Nanobody variants against a Thermosipho archease domain

This site on the archease domain-containing protein from Thermosipho poses a mixed chemical problem. Leucine and alanine side chains on a helix lie beside aromatic residues from neighboring strands, with acidic and basic groups close by. A binder has to cover the nonpolar surface while leaving those charges either paired or solvated. Every structure and binding outcome described here comes from computational prediction, not from measurement.

Target sequence: MYREIDHTADIAFEIVNDTFLGLLEDILKIIHDTYKVENINCNIAKVQEYDIKENEDGVFDIVNDWIAAIELGYFPVKIEKDKKYKTTFCSYSKIEGETFKALTYHNLKIEKKANKLSIKVVFDI

Starting nanobody (VHH) sequence: QLQLVESGGGLVQAGGSMRLSCAASRNINKYIMGWHRQAPGKQRELVAKIRGLFTIYADSVKGRFTISRDNTKNTVYLQMNSLKVEDTAVYYCAASLPRSDEEYWGQGTQVTVSS

Predicted structure:
């Protein structure tokens, strides 16, 4: 007898905001509140532009780019929309504590209720 | 065990272009992939890294070199443009996992830029 077990811990958040950009800003705040980052240096910066639709795939692509960038030494400090979505990244010296391995597609869905957008995000940790 | 095999090196004139390839023996999606180089008498240095879609470059190659990956072929590329004599080196493909001491290296491919 054997069974599948979950050997990767998950953490989930519910987010409510007025706009798609607002959802991304709140997810970025979750990353800022979770990662303990030292010596952020915005003199060594990088901007990434995204060609995405304002849907679940767009959230998945942008947030997983943030996680990949952090693994390469760049911390996302700002998400904004001009013609396209853009993340500004700054270098950093050290990260301590828990980090996310990925944003998953598990129950990833944007819902619209009474002029608000909501999304549930599940991170592997 | 991940095996990495570089190809595409050779002789090229200064100002020219060349594309290096690194074929992996298995899926590379979870790896940080990179290119390093070692010129005669110098220490091995980072050229570029890629994780997912995010890329970083050494200052000496920014704007001239582009790292990319094709996950369907388990291959990483280095497009080198506006080559200079000082780009002459053995180029090595490398792979690592985040938060791991495991590193995998190819045997290297020679790039020679003539004036």
């Amino acid at each position: 007898m054997y069974r599948e077990i979950d050997h990767t811990a998950d953490i989930a958040f519910e987010i409510v905001n007025d706009t798609f950009l607002g959802l991304l800003e709140d997810i970025l705040k979750i990353i800022h509140d979770t990662y303990k980052v030292e010596n952020i240096n915005c003199n060594i910066a990088k901007v990434q532009e995204y060609d995405i639709k304002e849907n679940e795939d767009g959230v998945f692509d942008i947030v997983n780019d943030w996680i990949a960038a952090i693994e390469l030494g760049y911390f996302p400090v700002k998400i904004e929309k001009d013609k396209k979505y853009k993340t500004t990244f700054c270098s950093y010296s050290k990260i301590e504590g828990e980090t996310f391995k990925a944003l998953t597609y598990h129950n990833l869905k944007i819902e619209k209720k009474a002029n608000k957008l909501s999304i549930k995000v599940v991170f592997d940790i | 065990q991940l095996q990495l095999v570089e190809s595409g090196g050779g002789l090229v004139q200064a100002g020219g272009s060349m594309r290096l390839s690194c074929a992996a023996s298995r899926n590379i999606n979870k790896y940080i992939m990179g290119w390093h180089r070692q010129a005669p008498g110098k220490q091995r240095e980072l050229v570029a890294k890629i994780r997912g879609l995010f890329t970083i470059y050494a200052d000496s190659v920014k704007g001239r070199f582009t790292i990319s990956r094709d996950n369907t072929k388990n291959t990483v590329y280095l497009q080198m443009n506006s080559l200079k004599v000082e780009d002459t080196a053995v180029y090595y493909c490398a792979a690592s996992l985040p938060r791991s001491d495991e590193e995998y290296w190819g045997q290297g491919t020679q790039v020679t830029v003539s004036s």

Residues are numbered sequentially along each chain, without an antibody numbering scheme. In the starting model, binder residues I32 in CDR1 and K49, R51, F54 and I56 in CDR2 surround target L72. Binder R51 also forms a salt bridge with target E71. In CDR3, binder P98 rests against target E71, and binder R99 lies near the like charge of target K101. Each mutant is built on and compared with the reference, the best design up to that point, which is initially the starting sequence.

1. I50F+F54L ranks far lower than the reference. In CDR2, binder I50 only grazes target L72, whereas F54 sits among target K46, A69, L72, Y74 and F89. The mutant has no reliable modelled pose. Leucine may fill that space less well than a flat ring, or the larger residue at 50 may disturb CDR2, but the two effects cannot be separated.

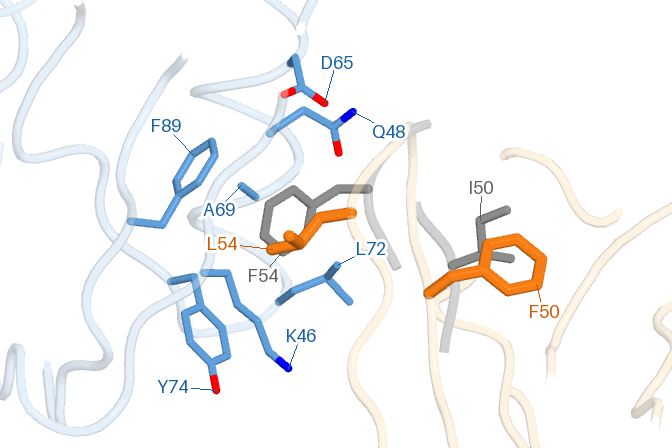
Binder I50F+F54L with target K46, Q48, D65, A69, L72, Y74 and F89, showing old side chains in gray, new ones in orange and target residues in blue. The close-ups each come from a single predicted structure, whose polar contacts are dashed; the discussion ignores those that don't recur across predictions.

2. F54H is predicted to impair binding severely. Histidine keeps an aromatic ring at binder position 54, but a smaller and more polar one, and the complex can no longer be modelled with confidence. Its ring nitrogens probably find poor compensation for lost water beside target A69, L72 and F89.

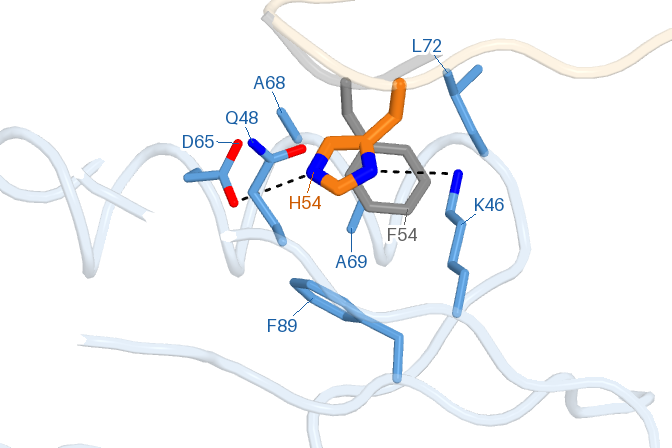
Binder F54H with target K46, Q48, D65, A68, A69, L72 and F89.

3. With I32F+P98R, computed binding goes down sharply. In the reference, binder I32 contacts target L72 and binder P98 contacts target E71. Arginine could in principle pair with that glutamate, but no dependable pose supports this. Both replacements add bulk, so crowding at either position is plausible.

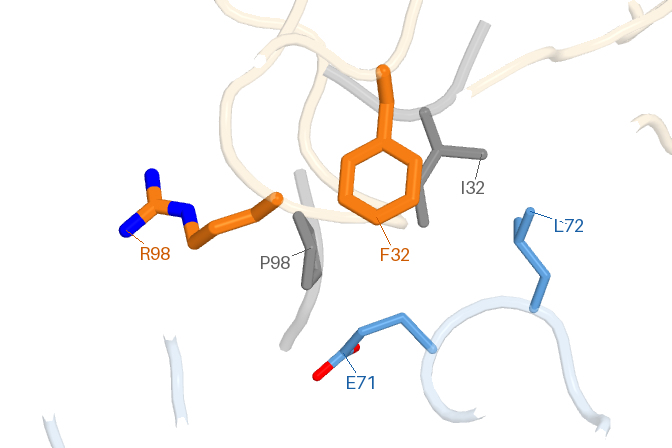
Binder I32F+P98R beside target E71 and L72.

4. I56F is far inferior by the score. Binder I56 lies against target L72 and Y74, and with phenylalanine there the placement of the nanobody becomes uncertain. Both side chains are hydrophobic, which suggests a problem of size or shape: a rigid ring may not fit where a branched aliphatic group does.

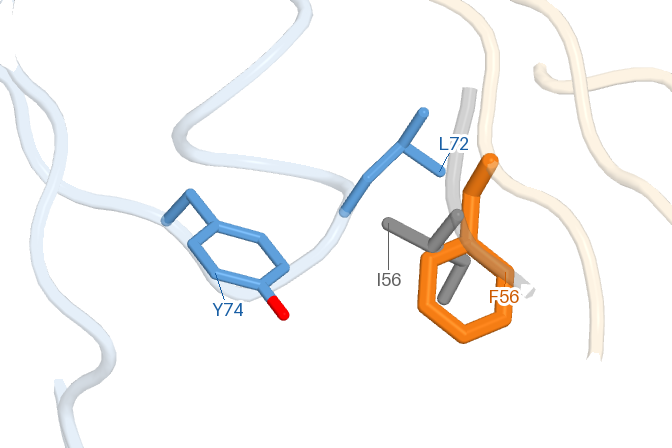
Binder I56F beside target L72 and Y74.

5. F54W+T55S ranks lower. Tryptophan enlarges the binder ring that meets target K46, A69, L72, Y74 and F89, while serine removes a methyl group from the next CDR2 residue, which only brushes target K46. The new contacts cannot be read reliably, and this mutant alone does not show which mutation is responsible.

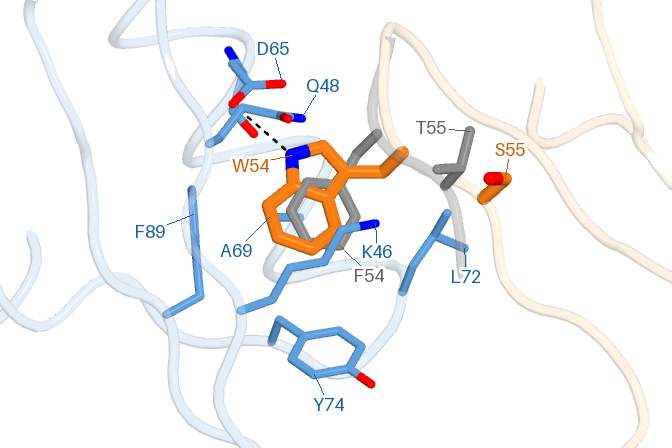
Binder F54W+T55S with target K46, Q48, D65, A69, L72, Y74 and F89.

6. F54W alone is predicted to destabilize the complex greatly. Again no trustworthy pose emerges, so the indole may be too large for the space between target A69, L72, Y74 and F89. The milder loss in mutant 5 hints that binder T55S softens the penalty, although no contact explains how.

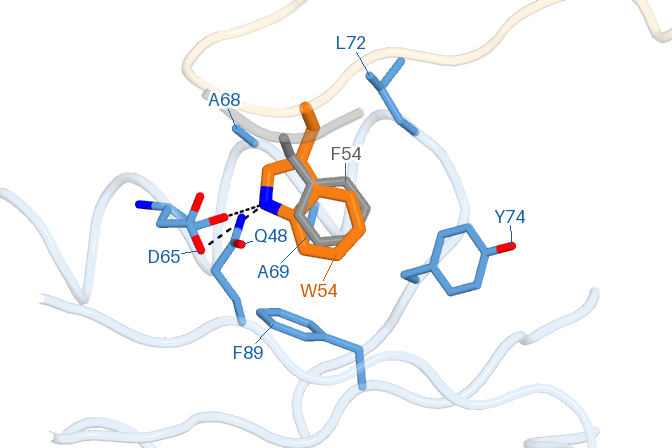
Binder F54W with target Q48, D65, A68, A69, L72, Y74 and F89.

7. F54Y sends computed binding steeply down. The only addition is a hydroxyl at the tip of the binder's ring, yet the arrangement against target A69, L72 and F89 is no longer confidently predicted. The hydroxyl may lack either room or a hydrogen-bond partner in these largely nonpolar surroundings.

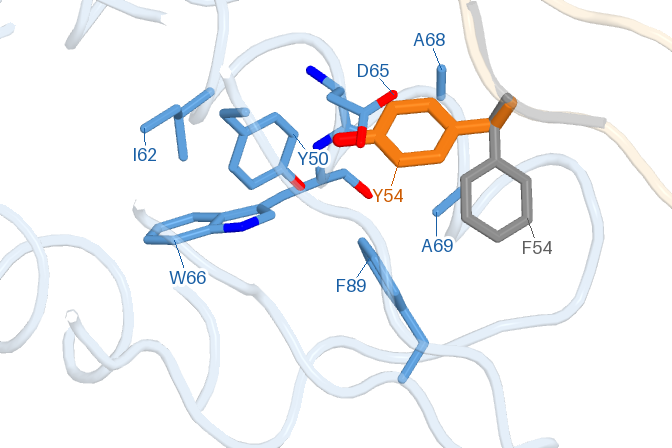
Binder F54Y, overlaid on the reference pose, with target Y50, I62, D65, W66, A68, A69 and F89.

8. L53K ranks higher and becomes the reference. This CDR2 residue makes only marginal contact with target Q48 and D65, both before and after the mutation. Lysine may benefit from the nearby negative charge of D65 and suit a polar edge better than leucine does, although no salt bridge is modelled.

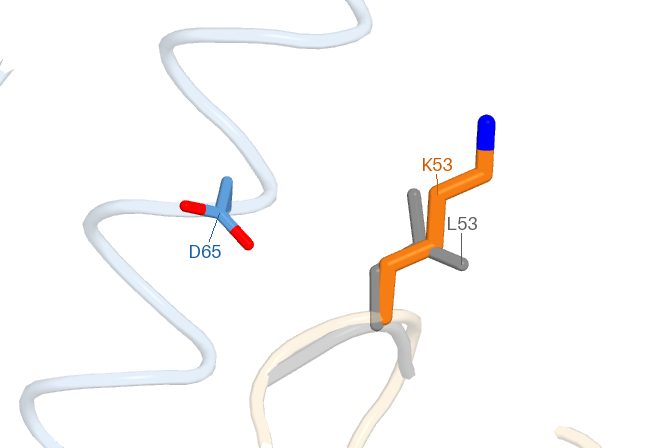
Binder L53K near target D65.

9. F54N is predicted to impair binding heavily. In the reference, which now carries K53, binder F54 reaches target Q48 and A68 as well as K46, A69, L72, Y74 and F89. The mutant yields no credible pose. A short, polar amide presumably cannot replace the broad nonpolar surface of the ring.

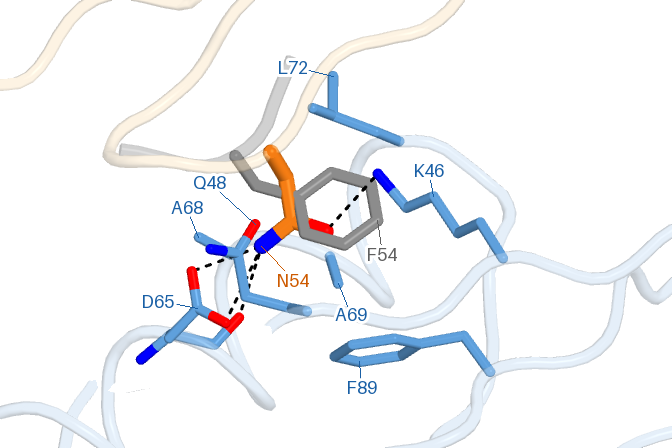
Binder F54N with target K46, Q48, D65, A68, A69, L72 and F89.

10. F54R+P98V ranks much lower. The binder trades its ring for a flexible cation and also replaces the proline next to target E71, leaving the bound geometry unresolved. Placing a positive charge among nonpolar residues and near target K46 is a likely cost, in line with the other losses at binder position 54, but P98V may contribute.

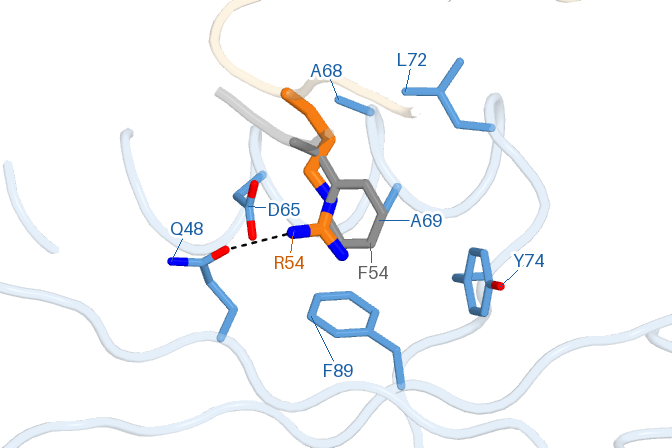
Binder F54R with target Q48, D65, A68, A69, L72, Y74 and F89.

11. K53Y is inferior by the score. Like the lysine it replaces, binder Y53 only skims target Q48 and D65, so the ring gains no substantial packing. Lysine now outranks both leucine and tyrosine here, consistent with a loose electrostatic attraction mattering more than hydrophobic surface.

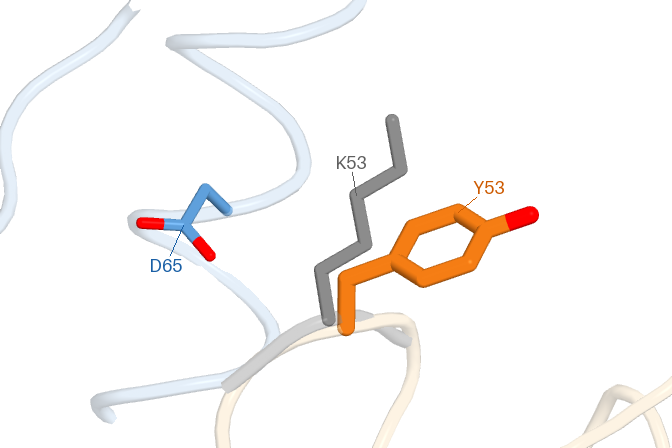
Binder K53Y near target D65.

12. With I56V+P98A, computed binding goes up, and both mutations join K53 in the reference. The partners are unchanged: binder V56 still meets target L72 and Y74, and binder A98 still meets target E71. The smaller valine may ease the fit, which would agree with the loss for I56F, or alanine may free CDR3 from the backbone constraint of proline. Neither mutation is tested alone, so the gain belongs to the pair.

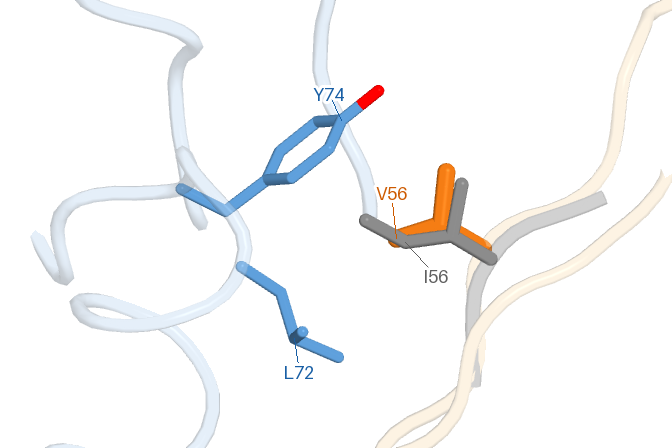
Binder I56V beside target L72 and Y74.

13. R99H leaves computed binding essentially unchanged and is not carried forward. In the current reference, binder R99 hydrogen-bonds to the backbone of target I95 and G97. Histidine gives up those bonds and makes only a glancing contact with target T99. The even outcome suggests that these particular hydrogen bonds add little net stability.

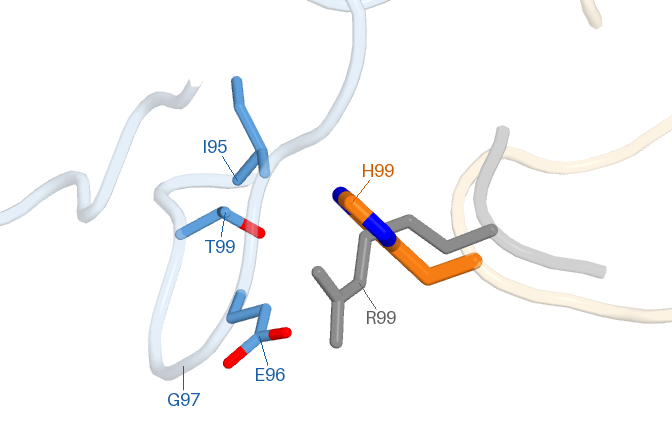
Binder R99H with target I95, E96, G97 and T99.

14. E103S is predicted to destabilize the complex. Neither glutamate nor serine at this binder CDR3 position has a persistent contact with the target, so the interface does not explain the loss. An indirect effect on loop shape or overall charge is possible.

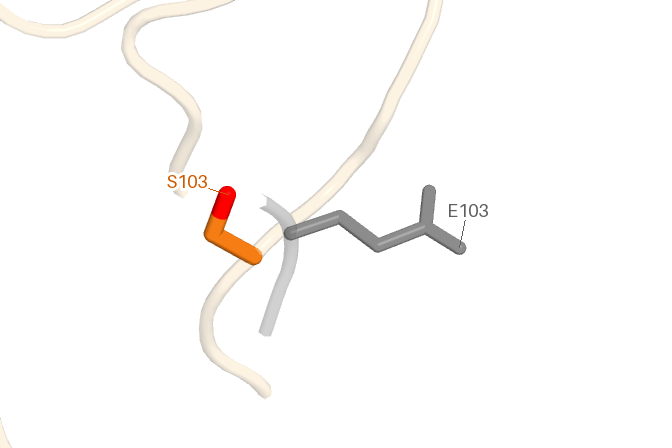
Binder E103S, with no target residue near enough to be drawn.

15. R51M ranks about level with the reference, which keeps R51. Methionine preserves the packing against target A68, E71 and L72 but cannot form the salt bridge to E71. Elsewhere, binder R99 gains a salt bridge with target E71 and a hydrogen bond to target T99, while binder I32 loses its contact with E71. This rearrangement may compensate for the missing charge, so the tie does not show that pairing the glutamate is dispensable.

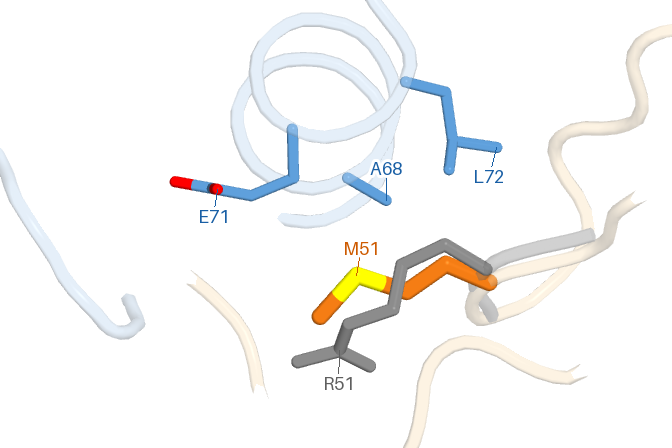
Binder R51M beside target A68, E71 and L72.

16. I32P is far inferior by the score. Binder I32 leans against target E71 and L72 in the reference, and the mutant cannot be placed with confidence. Proline has less reach, lacks a backbone NH and restricts the chain, so it may both remove packing and distort CDR1.

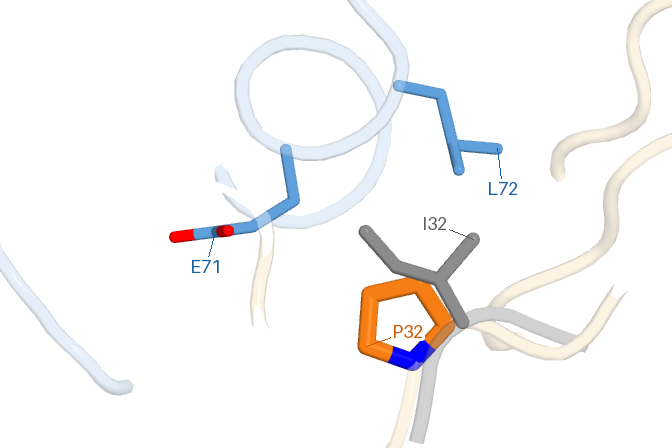
Binder I32P beside target E71 and L72.

17. R99T lowers computed binding. The binder loses its hydrogen bonds to the backbone of target I95 and G97, and threonine finds no lasting contact in their place. Histidine loses the same bonds without a penalty, so their absence is an insufficient explanation. The short, beta-branched threonine may instead reach the target less well or alter the shape of CDR3.

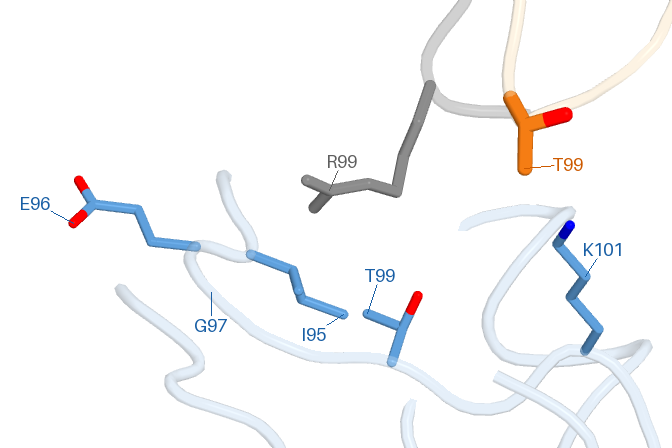
Binder R99T with target I95, E96, G97, T99 and K101.

18. R51K is predicted to improve binding and is carried forward. Binder K51 keeps the salt bridge with target E71 and the packing against A68 and L72, while giving up arginine's additional packing against E71. The contacts do not account for the gain, though the slimmer lysine may fit more easily along the helix while still supplying the charge that methionine lacks.

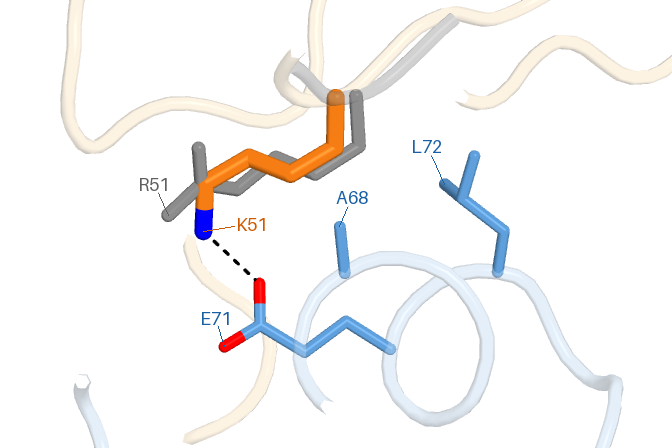
Binder R51K beside target A68, E71 and L72.

The best design overall is mutant 18, which carries R51K+L53K+I56V+P98A. It ranks far higher than the starting nanobody, and its interface is predicted with confidence.

Final sequence: QLQLVESGGGLVQAGGSMRLSCAASRNINKYIMGWHRQAPGKQRELVAKIKGKFTVYADSVKGRFTISRDNTKNTVYLQMNSLKVEDTAVYYCAASLARSDEEYWGQGTQVTVSS

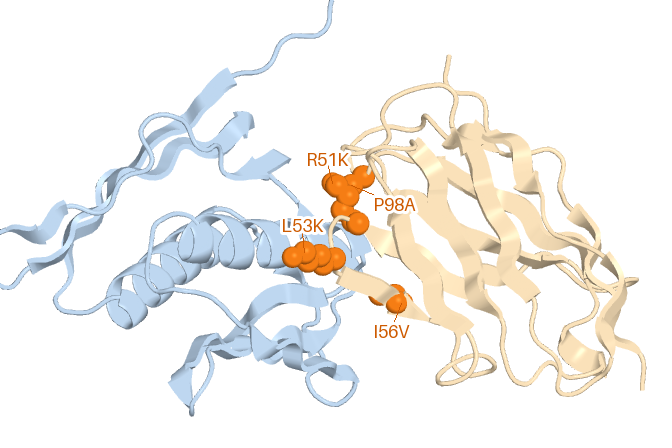
The whole final complex, with the target in pale blue, the binder in pale orange and side chains that differ from the start as orange spheres.

The predictions favor a binder that encloses target L72 with closely fitted side chains, here I32, K49, K51, F54 and V56. The clearest preference is for phenylalanine at binder position 54, where it contacts target K46, Q48, A69, L72, Y74 and F89. Every mutant that replaces it ranks lower, even with another aromatic residue. Beside it, binder T55 makes a backbone hydrogen bond to target K46. Compact aliphatic residues are favored around this core: isoleucine at binder position 32, and valine at 56 together with alanine at 98.

At the charged margin, the predictions favor lysine at binder position 51, paired with target E71, and lysine at 53, loosely placed near target D65. Binder position 99 accepts arginine or histidine, and its partners vary between models, with R99 finally lying against target K101 despite their like charges. The changes to avoid in the binder are a larger or more polar side chain at 54, a phenyl ring at 56, proline at 32 and, at lesser predicted cost, tyrosine at 53, threonine at 99 and serine in place of E103.